Target, an ADP-ribosyltransferase domain-containing protein from Mycobacteriales (possibly one domain of it): MAIARALDALNQALGKLPDHQGPVVRHTNLPEQELARYQPGQTVVETGFTSTTKNPNGASALFEGGSNVEFQIISKTGKDVSGLSKSPEEMEVLFRSGTPFACTQRWTDPATGRTFIRLVEQ

Starting design, an 89-residue minibinder: QDVRERYAELVARIFLRIVDASDDEDARLDLAIPFAKVFDFLNNFFDADYDDDEVLEKVHEALRDILENNSDDIDQSLFDDEDLAFLNQ

Here is the predicted structure of the unmutated complex.
Amino acid sequence: MAIARALDALNQALGKLPDHQGPVVRHTNLPEQELARYQPGQTVVETGFTSTTKNPNGASALFEGGSNVEFQIISKTGKDVSGLSKSPEEMEVLFRSGTPFACTQRWTDPATGRTFIRLVEQ
Amino acid sequence: QDVRERYAELVARIFLRIVDASDDEDARLDLAIPFAKVFDFLNNFFDADYDDDEVLEKVHEALRDILENNSDDIDQSLFDDEDLAFLNQ
């Protein structure tokens, strides 16, 4: 009850921010059960607010030492939050809750073990 | 996932109390980004990376930062004893 109301209120507020159309990147750590959700040909609806960056090298903190996955996402309605961010140099794009993404490609670099997942916002 | 849902419910209650008490759209937008990031963390937090104490610490830190950075816009009398106990851990 409260979660659904909060998500709706957050989505309404974020909807006032400008859309970013184009590529964004997210680095994170996911266990295998979560990585398995992303398979080419599947559409995944993300209930969280997905944080990404326009920086093709990704956000700074986690990808160097612990990121096992890089998402490469084509945004349509991801919100450019740089004007309100405490760290605008991160070029952050924030997706609202409930955004659907089609997974178009997935591969793992055998040299590093990192998995790459391409998503297109539907 | 019980942990994620418990903290998401608590975060949702805190956010809703703040926005229900204010008509200020700019304040709502300023708060929406950090609260959305807390929900993003909760939805992307998985057992392999963080234990329950680490999740609590991250949520607590994020909420404290939000309250400190927006203290002029947030009336702390809106929070009940349970919320304040959580926020002050």

The site combined a hydrophobic helical face of the target (A2, I3, A6, L10, L14) with nonpolar loop residues (L17, F49, V81, L84), bordered by charged R5, K16, R26 and E92. The binder laid helix 1 against the start of that face and ran helix 2 across the rest. Nothing was measured in the lab: all structures and effects came from computational prediction. Each mutant was built on, and compared with, the best design so far, called the template.

The first mutant, Y7->I + A8->M + F45->L, was expected to enhance affinity and became the template. Binder position 8 in helix 1 still packed against target I3, now with a longer, flexible side chain that may have covered it better. Positions 7 and 45 had no steady target contact before or after, and no swap could be credited alone.

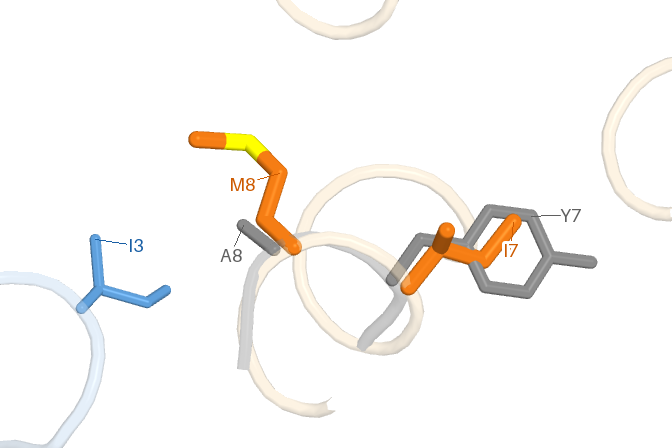
A8->M and Y7->I near target I3, with old side chains in gray, new ones in orange and target residues in blue. Throughout, dashed lines are the polar contacts of just the one model drawn; the text goes by what most predictions agree on, which may be fewer bonds.

With R28->H + I33->L + A36->P, predicted affinity fell sharply, and the complex could not be modelled with confidence. In helix 2, R28 had grazed target A13, I33 had packed against target V81 and L84, and A36 against target F49. Proline was the likeliest culprit, since it breaks helical hydrogen bonding.

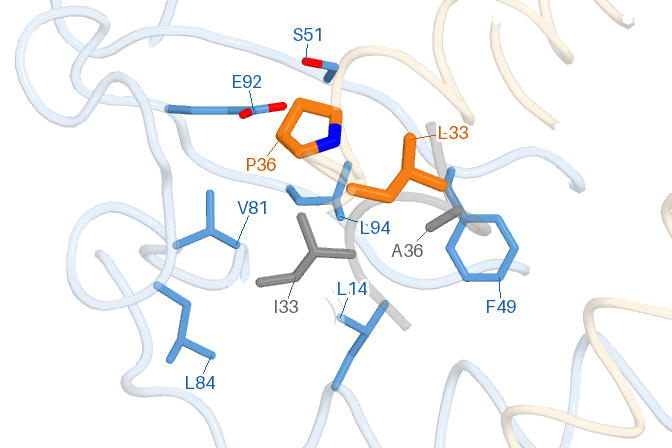
A36->P and I33->L laid onto the template's pose, with target residues including F49, V81 and L84.

L16->R + K37->R was expected to reduce affinity greatly and gave no reliable binding arrangement. Binder L16 had rested on target A2, R5 and A6, so arginine probably brought an unwelcome charge beside R5. The swap at 37 kept the positive charge that had paired with target E92, making it the milder suspect.

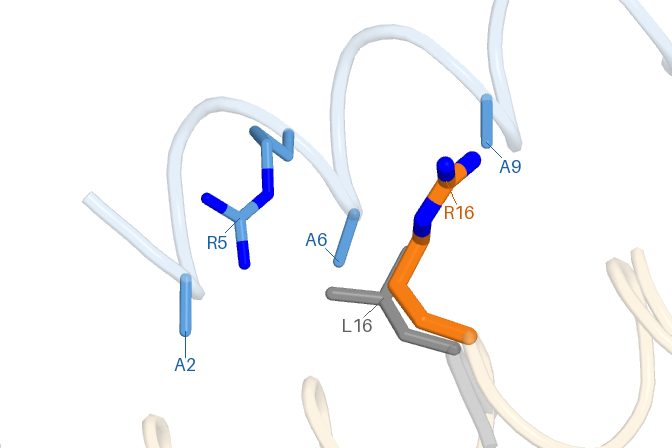
L16->R with target A2, R5, A6 and A9.

Predicted affinity fell with L29->F + N69->D. Binder L29 had packed against target L14, L17 and L84; the ring kept the last two but traded L14 for A13 and K16, suggesting a poorer fit to the hydrophobic patch. In helix 3, the hydrogen bond from position 69 to target K86 became a salt bridge, without rescuing the mutant.

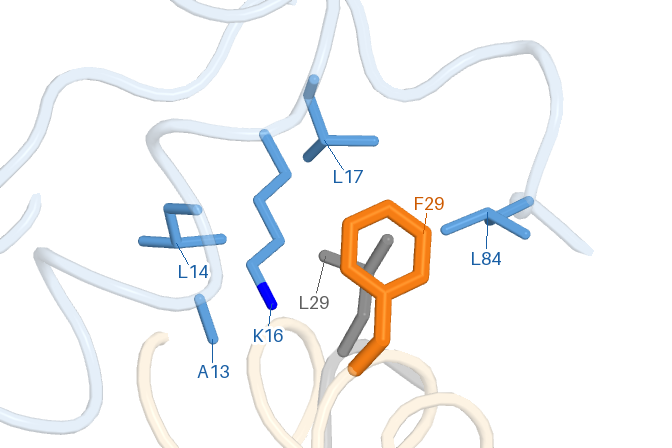
L29->F with target A13, L14, K16, L17 and L84.

F15->L + I33->V + F35->I brought a large fall in predicted affinity. Binder F15 had spanned target A6, A9 and L10, whereas leucine made no lasting contact, and V33 kept target V81 but lost L84. Shrinking these side chains probably cost more than was gained by I35 settling on target L10 and K37 on target E92. Binder F46 also left target L30, P31 and E34.

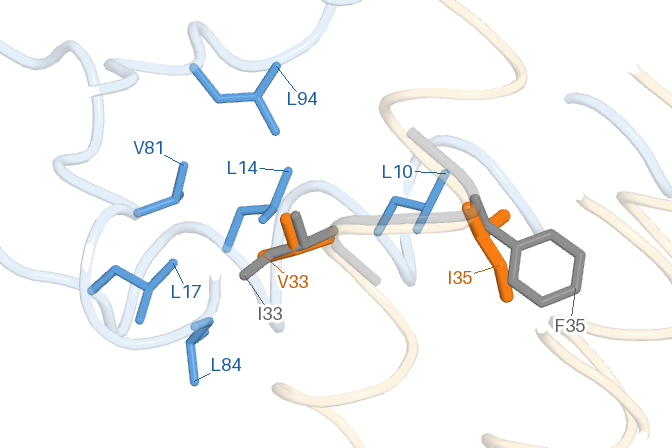
I33->V and F35->I with target residues including L10, V81 and L84.

For A12->K + F15->M + I33->L, predicted affinity dropped steeply and the binder's placement became uncertain. Binder A12 had sat against target A2 and I3, probably leaving little room for a long, charged lysine. The other swaps removed the ring at 15 and reshaped the contact with target V81 and L84, so any of the three could have contributed.

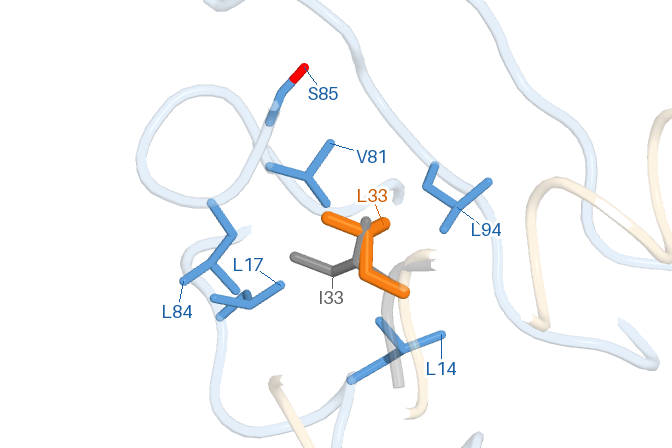
I33->L with target residues including L17, V81 and L84.

F41->V + H60->R raised predicted affinity and became the template. Neither position, in helices 2 and 3, touched the target steadily before or after. Elsewhere, binder K37 added packing to its salt bridge with target E92, D47 approached the like-charged target E34, and F46 lost target L30, P31 and E34. These shifts did not clearly explain the gain, but suggested that the F46 contacts were dispensable.

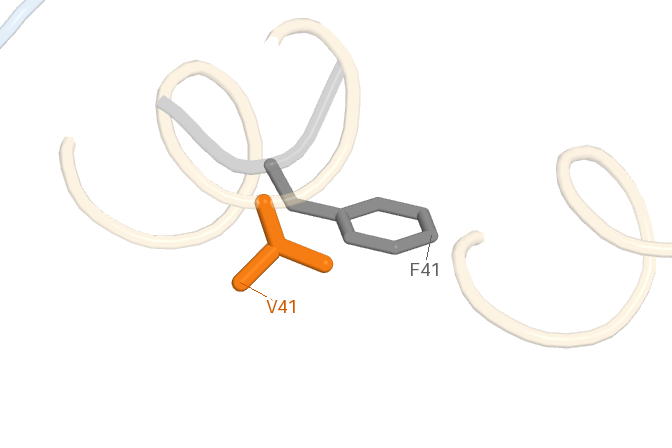
F41->V, with no target residue close enough to be drawn.

A12->N + F35->M + K37->S was expected to reduce affinity severely, and no dependable complex emerged. Serine could not replace the salt bridge to target E92, while asparagine put a larger, polar group where alanine had met target A2 and I3. Binder F35 had only brushed target L10.

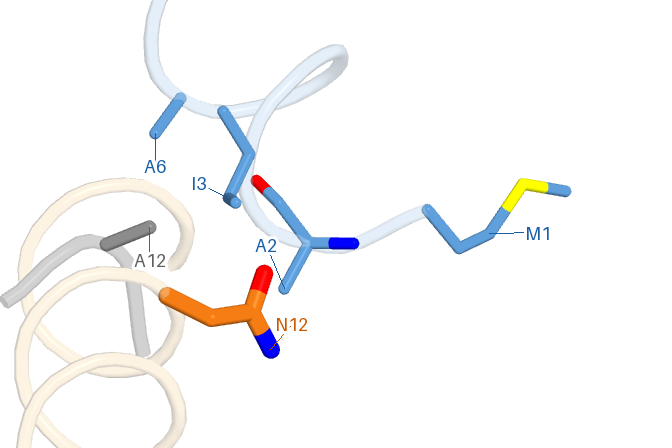
A12->N laid onto the template's pose, with target M1, A2, I3 and A6.

Predicted affinity plunged with L16->V + L29->K + L45->M, which also lacked a trustworthy pose. Valine shortened the side chain lying on target A2, R5 and A6, and lysine introduced charge where leucine had met target L17 and L84. Both seemed costlier than changing L45, which had only skimmed target L62 and F63.

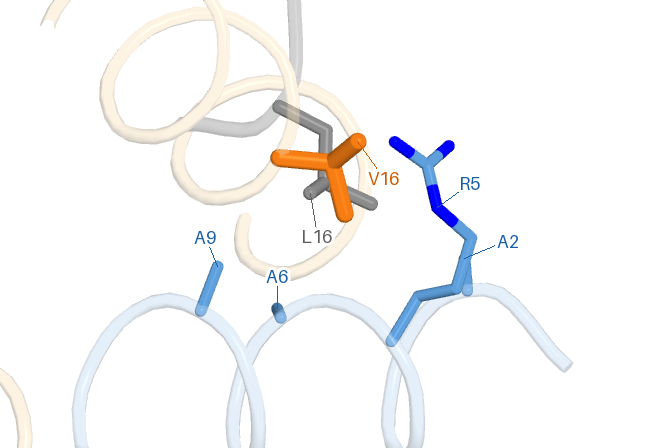
L16->V laid onto the template's pose, with target A2, R5, A6 and A9.

N43->D + N44->S, late in helix 2, was expected to enhance affinity and was carried forward. Binder position 43 remained in glancing contact with target G48. N44 had hydrogen-bonded to target R26 and T28 and packed against L62 and F63; serine kept only the bond to R26. A smaller residue may have let the helix settle better, though the contacts themselves did not account for the gain.

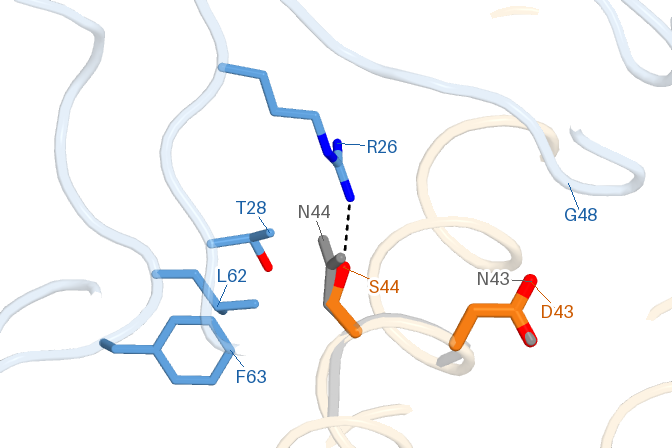
N44->S and N43->D with target R26, T28, G48, L62 and F63.

A12->F + A36->I lowered predicted affinity greatly, leaving the docking unresolved. The two binder alanines had packed against target A2 and I3, and target F49, respectively. Both replacements were nonpolar, so excess bulk at one or both sites was the probable cause.

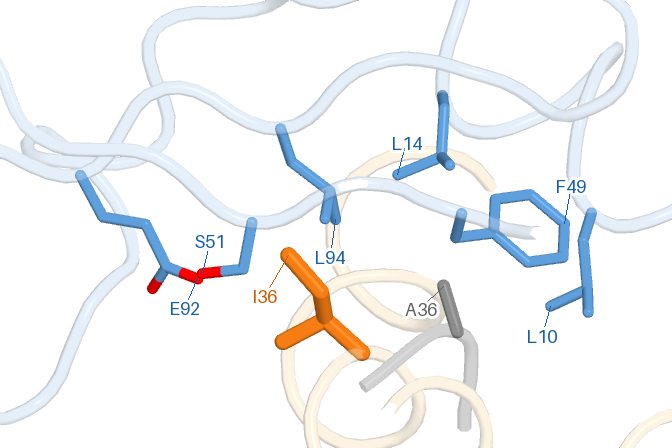
A36->I laid onto the template's pose, with target residues including L14, F49 and L94.

Predicted affinity rose with D2->S + R6->F + L67->I, giving a new template. These binder positions, in the opening loop, helix 1 and helix 3, made no sustained target contact in either form. Any benefit was presumably indirect, perhaps through the binder's own packing.

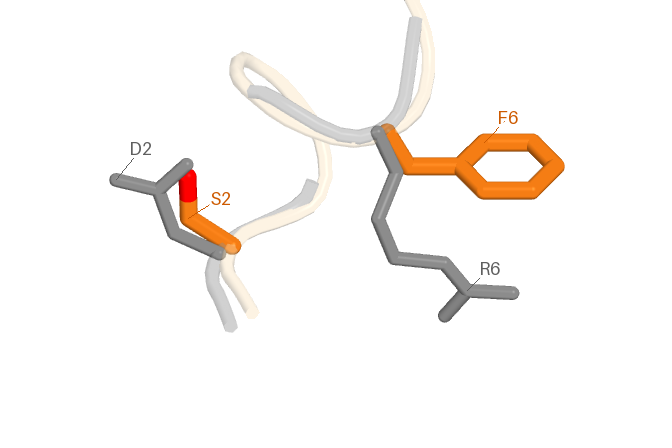
D2->S and R6->F, with no target residue close enough to be drawn.

N69->D + L78->I left predicted affinity essentially unchanged and was not kept. Binder position 69 went from a marginal contact with target K86 to a salt bridge, while loop position 78 stayed off the interface. An exposed ion pair may have gained little over contact with water.

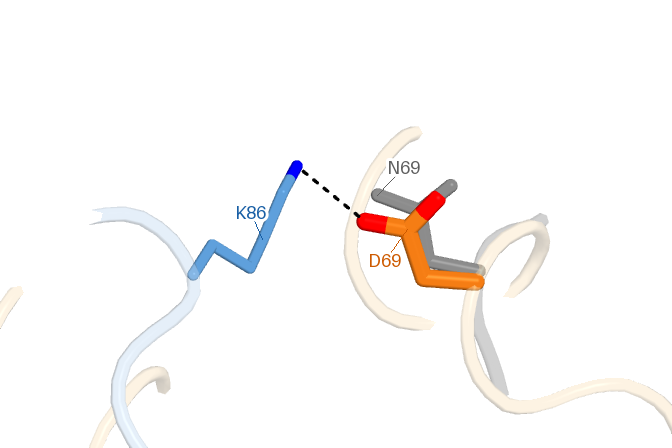
N69->D with target K86.

A32->S + I33->V + N69->D was expected to reduce affinity drastically, and its binding mode was uncertain. Serine put a hydroxyl where binder A32 had met target L14, and valine trimmed the side chain covering target L17, V81 and L84. These seemed likelier causes than D69, which the previous mutant had tolerated.

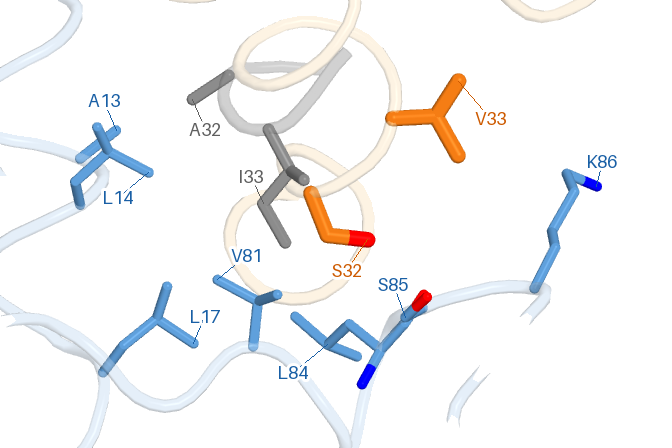
I33->V and A32->S laid onto the template's pose, with target residues including L14, L17, V81 and L84.

With A32->S + N69->D + I74->L, predicted affinity fell steeply. Binder S32 lost target L14 and only grazed L10 and A13, while D69 paired with target K86 and loop position 74 stayed clear. Binder L45 also lost target L62, and D47 moved from target L30 to E34. A polar group at 32 was the likeliest cause, although an indirect effect of L74 remained possible.

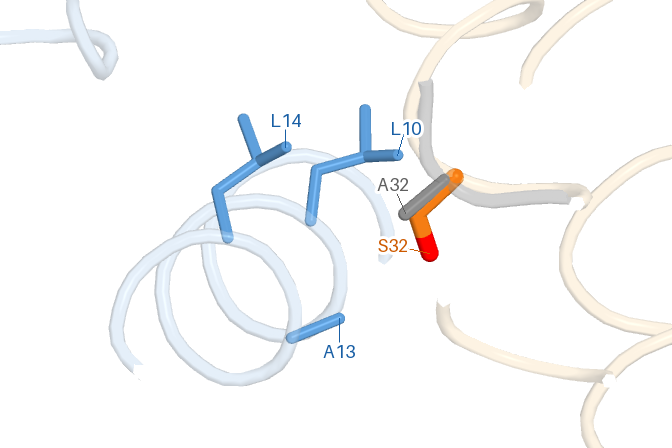
A32->S with target L10, A13 and L14.

A12->W + D40->Y + L45->V caused a large fall in predicted affinity, with no credible complex. Binder D40 had formed a salt bridge with target R26, packed against F49 and hydrogen-bonded to the S51 backbone; tyrosine removed its charge and added bulk. Tryptophan probably crowded target A2 and I3, and valine shortened the side chain resting on target L62.

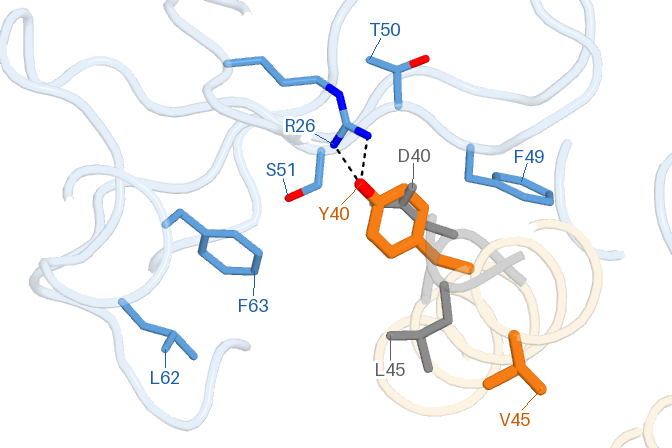
D40->Y and L45->V with target R26, F49, T50, S51, L62 and F63.

The best design carried D2->S + R6->F + Y7->I + A8->M + F41->V + N43->D + N44->S + L45->M's predecessor F45->L + H60->R + L67->I. It was expected to enhance affinity greatly over the start, and its interface was confidently modelled: QSVREFIMELVARIFLRIVDASDDEDARLDLAIPFAKVFDVLDSLFDADYDDDEVLEKVREALRDIIENNSDDIDQSLFDDEDLAFLNQ

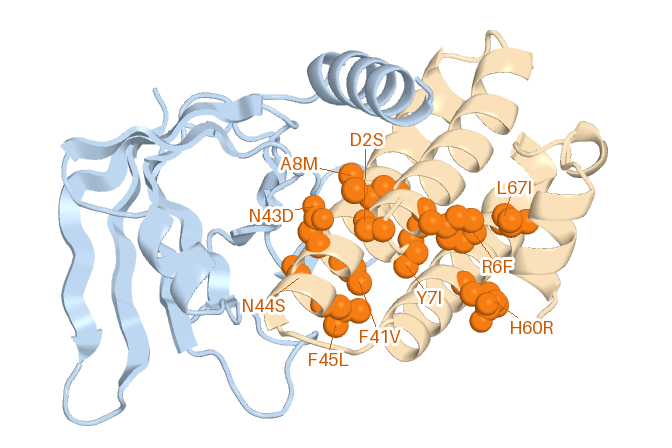
The final complex, with the target in pale blue, the binder in pale orange and side chains that differ from the start as orange spheres.

The predictions favored keeping the central contacts and varying their surroundings, though swaps always came in groups, so individual preferences remained inferences. The binder did best with small alanines at 12, 32 and 36, facing target A2 and I3, L14, and F49. Larger hydrophobes carried the rest of the packing: F15 and F39 on target L10, L16 on target A2 and A6, and L29 and I33 on target L17 and L84. Around them, binder K37 paired with target E92 and D40 with R26, alongside the untested bridges from D20 to target R5 and E25 to target K16. At the edges, binder M8 met target I3, while S44, L45, A48 and Y50 lay against target L62 or F63. The predictions disfavored bulk or polarity at the three alanines, proline in helix 2, shrinking or charging the main hydrophobes, and removing the charges at 37 and 40; a salt bridge to target K86 offered no evident gain.